Nanobody changes and their predicted effects on binding to a periplasmic heavy metal sensor

The target is a periplasmic heavy metal sensor from Acetobacter.

Target sequence: MSRSSFLIAAMTVGALAVGQAHAQPPMGPHGCGHGGLPFLEGVNLTAKQKDSVKKIFKEGHEDMKALHKQEHDLHDQFEAIMLTPGKVDQAKLDALVTEQNALDAKENAAREATAVKVHDILTAEQISAAKDRHDRIRALQDQIHAIEHADSKGDE

Starting nanobody sequence: EVQLVESGGGVVQPGRSLRLSCAASGFDIITSVMHWVRQAPGKGLEWIGNINIPGDTNYNPSLKSLVTISRDDSTNTLYLQMNSLRAEDTAIYYCAREAPSDNYFKPSDGYLDSWGKGTLVTVSS

The two are predicted to dock like this:
């Protein structure tokens, strides 16, 4: 997969778009923040599999909704403490960090469940093709990185 | 090879409606979060909205009543319906794909890794 045209377009737009707050407004809704799954790149999904993917992600977004609400509530508590005059109550902040870590674990488990359900609707042939594609792309990326690394040793 | 090609732009009178299309190839459009972004002359990029994998849409609050994003899974095409067009809607309109998450332990960062060349919409009386 060539990214040369994308890199040229990204350089033209990226100097203005991706580095500026206006050009990348808050793009993440408060729901599940899953982009696509990398192992689906280049996989030819059947119509039934497409329907299944949409349903699986829908369920995953619903599962994440309650967790994101709890995370928002923790953020509000943290902010309230930071806006209280006087020395910060470290013990209260430490307790909030502990709660946030527990929420992170639940969010990771929910993302894992979504990825596993999608993986498990694919055929062995589809997974093998995805692995082959992935391995070939990685090999090319390693070659590009090696060239760029050699150039950065000062001989350009 | 991921490609996105916008179409449907042109000159349109204020108050009219216009539907833009984005033909996607090299991936199934339903496997990615897809975005519409625009750039008015002399201004930065403005996010219009997206459609996520299940098909739910999210919009820039300032544009929410004016735009509708949809997709057609069978033709692999993303759409932007714009209504009640105004002169300030004159812009180049881009579709873009959000990069797949490559870290299963973190939410997607929303990076837009593939862009179309854009289609110009001019709203002129």
């Amino acid at each position: 997969m060539s990214r040369s045209s994308f890199l040229i377009a990204a350089m033209t737009v990226g100097a203005l778009a991706v580095g500026q707050a206006h050009a990348q407004p808050p793009m993440g809704p408060h729901g599940c923040g899953h982009g696509g799954l990398p192992f689906l790149e280049g996989v030819n999904l059947t119509a039934k599999q497409k329907d299944s993917v949409k349903k699986i992600f829908k369920e995953g977004h619903e599962d994440m909704k309650a967790l994101h609400k709890q995370e928002h509530d923790l953020h509000d508590q943290f902010e309230a403490i930071m806006l209280t005059p006087g020395k910060v109550d470290q013990a209260k902040l430490d307790a909030l960090v502990t709660e946030q870590n527990a929420l992170d674990a639940k969010e990771n488990a929910a993302r894992e469940a979504t990825a596993v359900k999608v993986h498990d609707i694919l055929t062995a042939e589809q997974i093998s093709a995805a692995k082959d594609r992935h391995d070939r792309i990685r090999a090319l990326q390693d070659q590009i990185h090696a060239i760029e690394h050699a150039d950065s040793k000062g001989d350009e | 090879e991921v490609q996105l090609v916008e179409s449907g732009g042109g000159v349109v009178q204020p108050g009219r409606s216009l539907r833009l299309s984005c033909a996607a190839s090299g991936f199934d459009i339903i496997t990615s979060v897809m975005h519409w972004v625009r750039q008015a002359p002399g201004k930065g990029l403005e996010w219009i909205g997206n459609i996520n994998i299940p098909g739910d849409t999210n919009y820039n609050p300032s544009l929410k009543s004016l735009v509708t994003i949809s997709r057609d899974d069978s033709t692999n095409t993303l759409y932007l319906q714009m209504n009640s067009l105004r002169a300030e809607d004159t812009a180049i309109y881009y579709c873009a794909r959000e990069a797949p998450s490559d870290n299963y332990f973190k939410p997607s960062d929303g990076y837009l890794d593939s862009w179309g060349k854009g289609t110009l919409v001019t709203v002129s009386s």

All structures and effects on binding here are computed predictions, not measurements.

Round 1. The starting nanobody, the first baseline, receives N52G and P54F in CDR2 and S108D in CDR3. N52 rests on target H61, P54 on target F57, K58 and H61, and S108 shares a backbone hydrogen bond with target G33. How does the variant compare?

Result: It is a far poorer predicted binder and is discarded. It has no reliable placement on the target, so its contacts are unknown. Phenylalanine may be too bulky for the space proline fills.

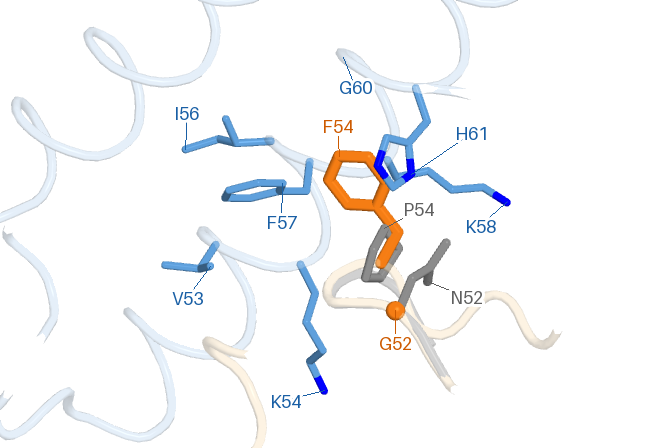
P54F and N52G, overlaid on the earlier pose near target F57, K58 and H61, with old side chains gray, new ones orange and target residues blue. These views use one predicted model apiece and draw its polar contacts as dashes; the discussion ignores those that don't recur across predictions.

Round 2. Binder D56, in CDR2, grazes target K58, while in CDR3 S108 bonds to target G33 and Y111 lies against target F6. What do D56N, S108F and Y111W do?

Result: Predicted affinity is much lower, and the baseline stays. No dependable complex emerges, perhaps because the larger rings crowd CDR3.

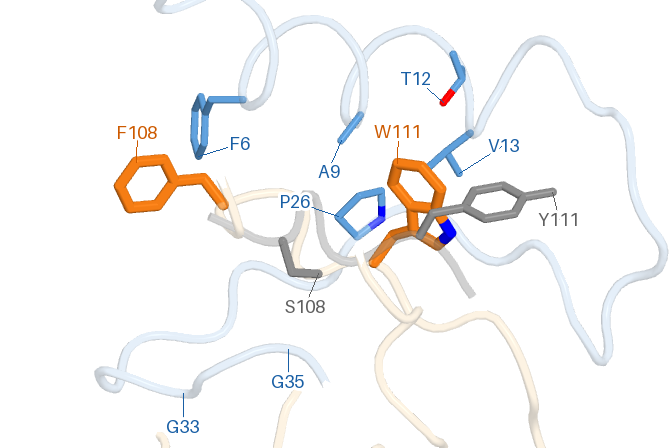
Y111W and S108F with target F6, A9, G33 and G35.

Round 3. The changes are T31F in CDR1, P54Y in CDR2, and E98Y and S114I in CDR3. T31 touches target L40, P54 sits on target F57, K58 and H61, E98 brushes target G35, and S114 has no lasting partner. What follows?

Result: The predicted effect is strongly negative, and the set is dropped. The binding position is unresolved. As in round 1, an aromatic ring at 54 may fit badly against the target helix.

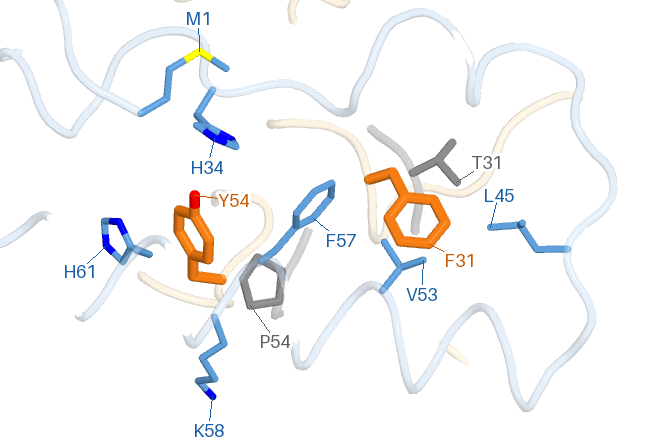
T31F and P54Y with target L45, V53, F57 and H61.

Round 4. Binder N58, in CDR2, skims target P29. In CDR3, P100 meets target G36, P38 and E41, and Y111 meets target F6. How do N58E, P100K and Y111R fare?

Result: This is a better predicted binder, and it becomes the baseline. In a shifted pose, K100 lies along target G36, L37 and P38 and forms a salt bridge with target E41. Binder E58 and R111 make no steady contact. Lysine, with a flexible nonpolar stem and a positive tip, is the likeliest contributor, though it is not tested alone.

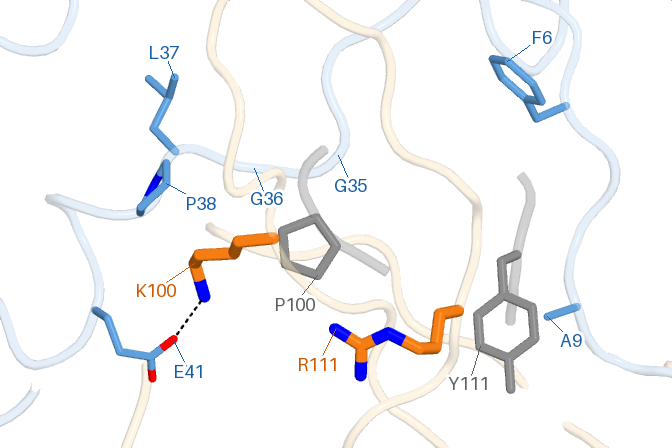
P100K and Y111R with target F6, G36, L37, P38 and E41.

Round 5. What comes of D56G, A99L, Y104L and F105I? In the baseline, D56 forms a salt bridge with target K58. In CDR3, A99 grazes target G35, Y104 covers target L37, P38 and F39, and F105 lightly meets target N108 and R111.

Result: The changes are predicted to weaken binding and are not kept. The binder moves, G56 loses the salt bridge, N52 leaves target H61, and L104 retains only target F39. I105 rests on target N108 and makes a backbone hydrogen bond to target R111, against which binder P107 also settles. The lost charge pair and aromatic packing may outweigh these gains.

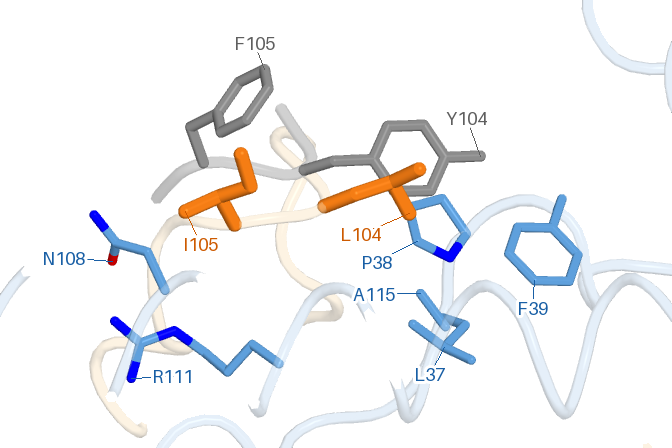
Y104L and F105I with target L37, P38, F39, N108 and R111.

Round 6. Binder D28, in CDR1, lies against target K50 in a salt bridge. P107 just reaches target G31 and R111, and S108 just reaches target G35. What is the effect of D28F, P107M and S108Y?

Result: Predicted affinity is far lower, so the baseline holds. In an altered pose, F28 contacts target N44, L45 and K50, M107 contacts target R111, and Y108 covers target G33, H34 and G35. The K50 salt bridge is gone, but the contacts do not explain so large a drop.

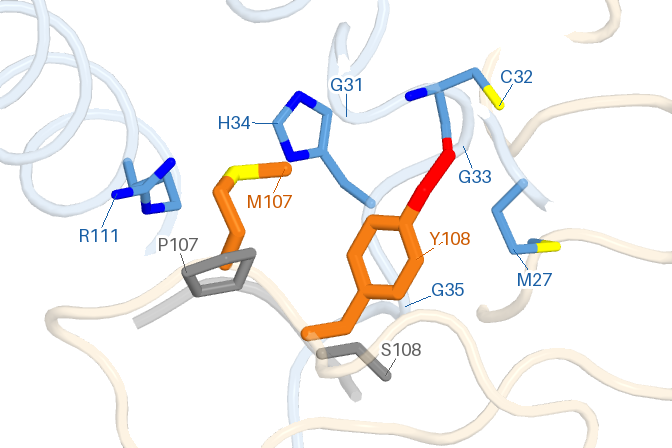
S108Y and P107M with target G33, H34, G35 and R111.

Round 7. The changes are N52D, E58L, P107D and L112I. N52 rests on target H61, P107 brushes target G31 and R111, and binder E58 and L112 have no stable partners. How does the design respond?

Result: The predicted effect is positive, and all four changes join the baseline. The pose adjusts, and D107 forms a salt bridge with target R111 and a hydrogen bond with target H68. L58 lies on target G28 and P29, and K100 now reaches target L40, while D52 and I112 make no steady contact. An acid between two polar partners and a leucine against a proline ring could both help.

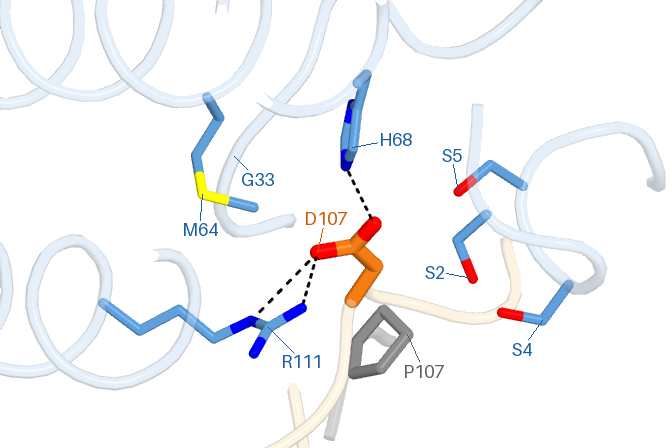
P107D with target M64, H68 and R111.

Round 8. Binder L58 touches target G28 and P29, Y104 touches target P38 and F39, D107 bonds to target H68 and R111, and D109 has no regular partner. What happens with L58N, Y104L, D107P and D109Y?

Result: The variant is a poorer predicted binder and is set aside. As the binder shifts, N58 loses contact, L104 moves to target R111 and E112, and Y109 only skims target H30, G33 and H34. P107 leans on target R111 but cannot pair with its charge, and binder F105 loses its backbone hydrogen bond to that arginine. These polar losses plausibly contribute.

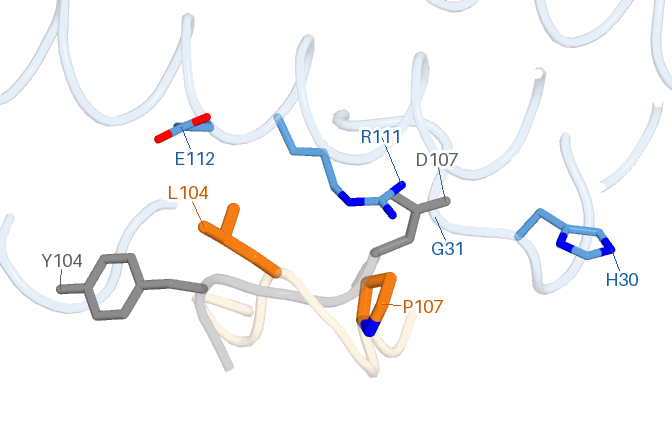
D107P and Y104L near target R111 and E112, with the old binder overlaid on the new pose.

Round 9. How do T31Y, I53Y, D107T and G110W affect the baseline? T31 sits on target L40 and I53, in CDR2, on target F57. D107 pairs with target H68 and R111, and G110 grazes target A9.

Result: They are predicted to weaken binding greatly, and none is kept. No trustworthy pose is found. Three bulky rings and a missing negative charge offer several possible causes.

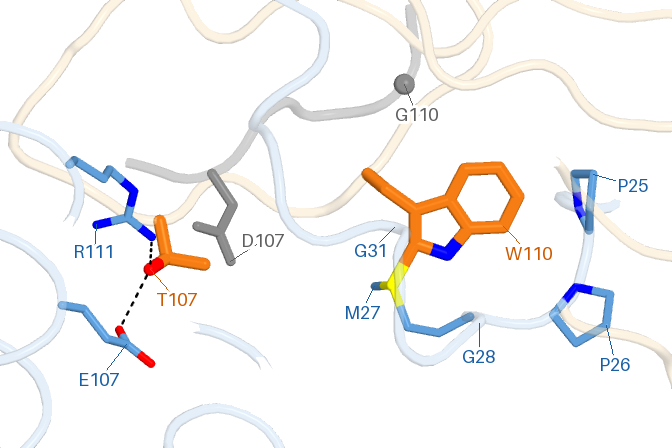
D107T and G110W with target P25, P26, M27 and R111.

Round 10. Binder K100 spans target G36, L37, P38, L40 and E41, with a salt bridge to the last. L58 meets target G28 and P29, and D107 bonds to target H68 and R111. What do L58N, K100P and D107P bring?

Result: Predicted affinity is lower, and the baseline stands. The pose moves, P100 keeps only target G36, P38 and E41, P107 rests on target R111, and N58 disengages. Binder D52 gains a hydrogen bond to target H61 and Y104 reaches target A115, but F105 loses its bond to target R111. Giving up two salt bridges probably costs more than the new contacts return.

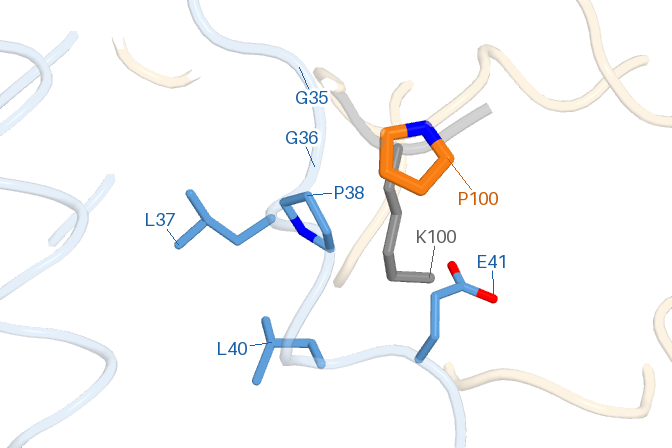
K100P with target G36, L37, P38, L40 and E41.

Round 11. L58N, K100P and D107P are tried again on the same baseline contacts, now with R111Y. Binder R111 has no steady target partner. What is the outcome?

Result: The predicted effect is again negative, and the baseline is retained. In a shifted pose, Y111 meets target Q24 and N58 brushes target H30. P100 lies on target G36, L37, P38 and E41, and P107 on target R111. Both salt bridges and the bond from binder F105 are absent, and the tyrosine apparently does not compensate.

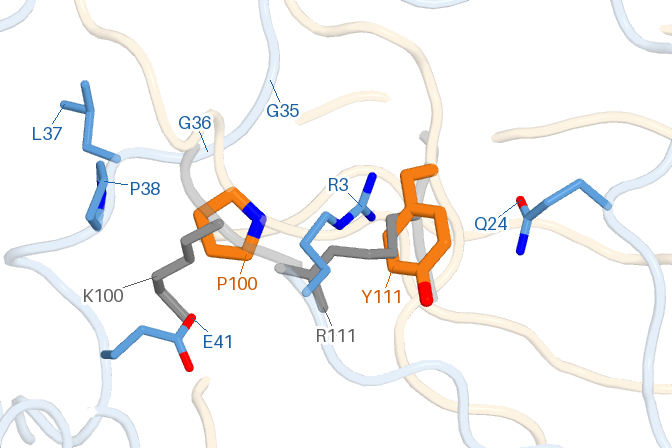
K100P and R111Y with target Q24, G36, P38 and E41.

Round 12. Binder I30, in CDR1, fits against target K50, V53 and K54. D107 engages target H68 and R111, and D109 has no lasting contact. How do I30L, D107P and D109Y compare?

Result: They give a poorer predicted binder and are dropped. The binder repositions, L30 misses target K54, and L58 leaves target G28. P107 only grazes target R111, and Y109 target H30. Losing the acid at 107 is again a likely factor.

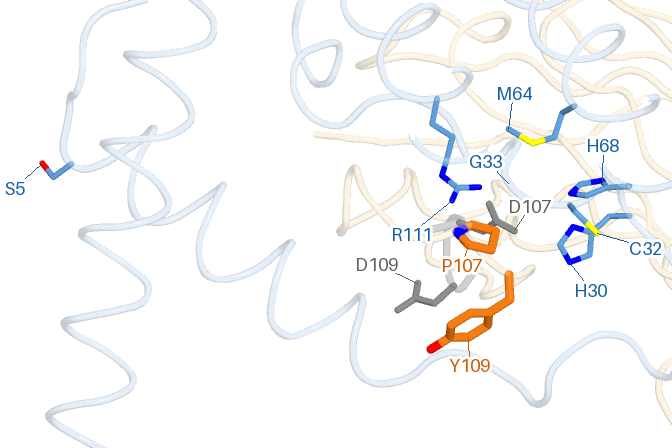
D107P and D109Y with target H30, H68 and R111.

Round 13. The changes are I30D, R97N, D107N and S108T. I30 contacts target K50, V53 and K54, and R97, in CDR3, forms a salt bridge with target E41. D107 bonds to target H68 and R111, and S108 skims target G33 and G35. What follows?

Result: Binding is predicted to weaken sharply, leaving the baseline in place. The variant cannot be placed with confidence, perhaps because it gives up two salt-bridging charges and a hydrophobic contact at once.

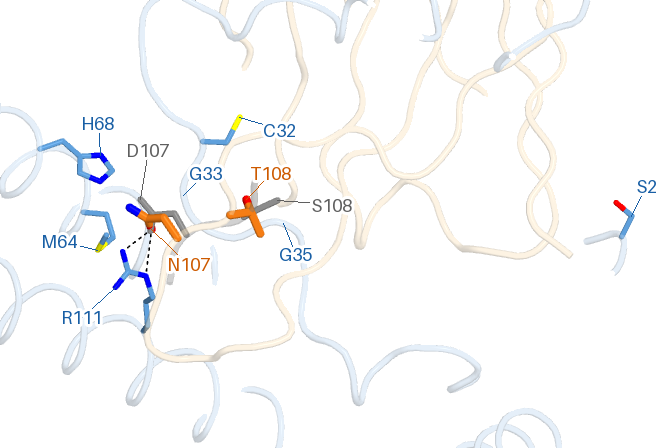
D107N and S108T with target G33, G35, H68 and R111.

Round 14. Binder T31 touches target L40, D56 pairs with the charge of target K58, and Y104 covers target P38 and F39. What do T31R, D56M and Y104L do?

Result: The predicted effect is large and negative, and the set is discarded. Without a reliable pose the cause is uncertain. Arginine, like the rings tried earlier, may be too large for position 31.

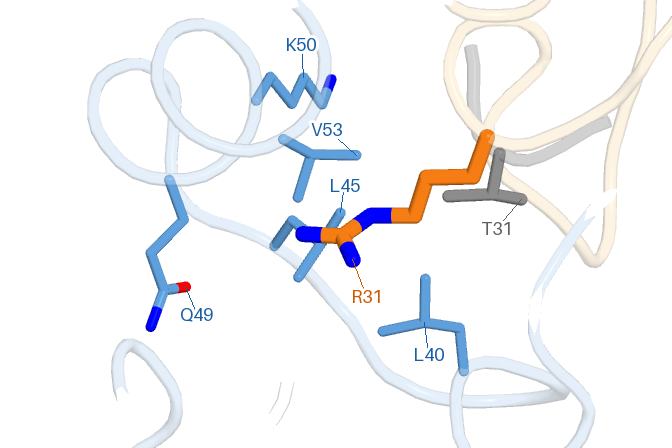
T31R, overlaid on the earlier pose near target L40, L45, K50 and V53.

Round 15. What is the effect of D28V, E98Q and D109T? D28 lies against target K50 in a salt bridge and hydrogen-bonds to the backbone of target L45. E98 brushes target G35, and D109 has no stable partner.

Result: Predicted affinity is about the same, and the baseline stays. In an adjusted pose, V28 still touches target K50, Q98 grazes target C32 and G35, and T109 remains unengaged. Binder S108 gains a backbone hydrogen bond with target G33, and I112 meets target P25. Either the polar bonds of D28 matter little, or these gains offset their loss.

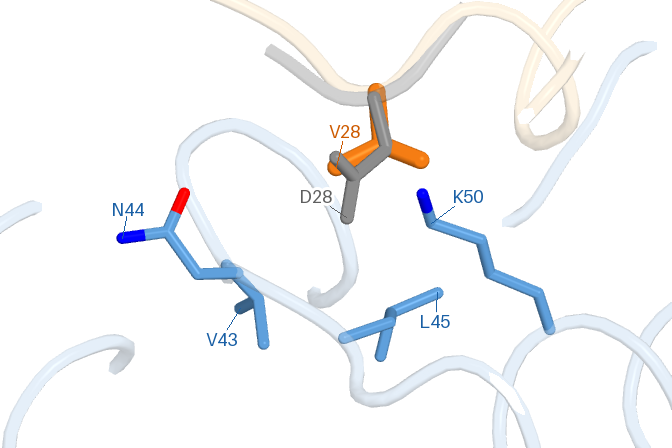
D28V with target V43, N44, L45 and K50.

The best design overall comes from round 7. It carries N52D, N58L, P100K, P107D, Y111R and L112I relative to the start, and is a better predicted binder with a confidently modelled interface.

Final sequence: EVQLVESGGGVVQPGRSLRLSCAASGFDIITSVMHWVRQAPGKGLEWIGNIDIPGDTLYNPSLKSLVTISRDDSTNTLYLQMNSLRAEDTAIYYCAREAKSDNYFKDSDGRIDSWGKGTLVTVSS

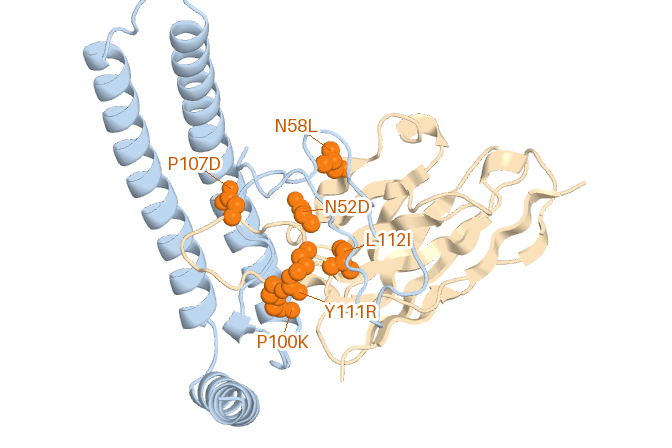
The whole final complex, with the target pale blue, the binder pale orange and the side chains that differ from the start as orange spheres.

Against this target, the predictions favor a CDR3 with matched charges: K100 and R97 facing target E41, and D107 facing target R111 and H68. Every variant that gives up D107 is a poorer predicted binder. They also favor aromatic Y104 over target P38 and F39, with nonpolar contacts from I30 at target V53, I53 and P54 at target F57, and L58 at target P29. Binder D56 and framework D73 pair with target K58 and K54, while the acid at binder position 28 appears replaceable.

The predictions disfavor sets that put large residues at binder position 31, aromatic rings at 53 or 54, or leucine at 104, and sets that replace S108. Because every round combines changes, these preferences remain inferences, but together they favor keeping the CDR3 salt bridges and avoiding extra bulk where the binder already meets the target.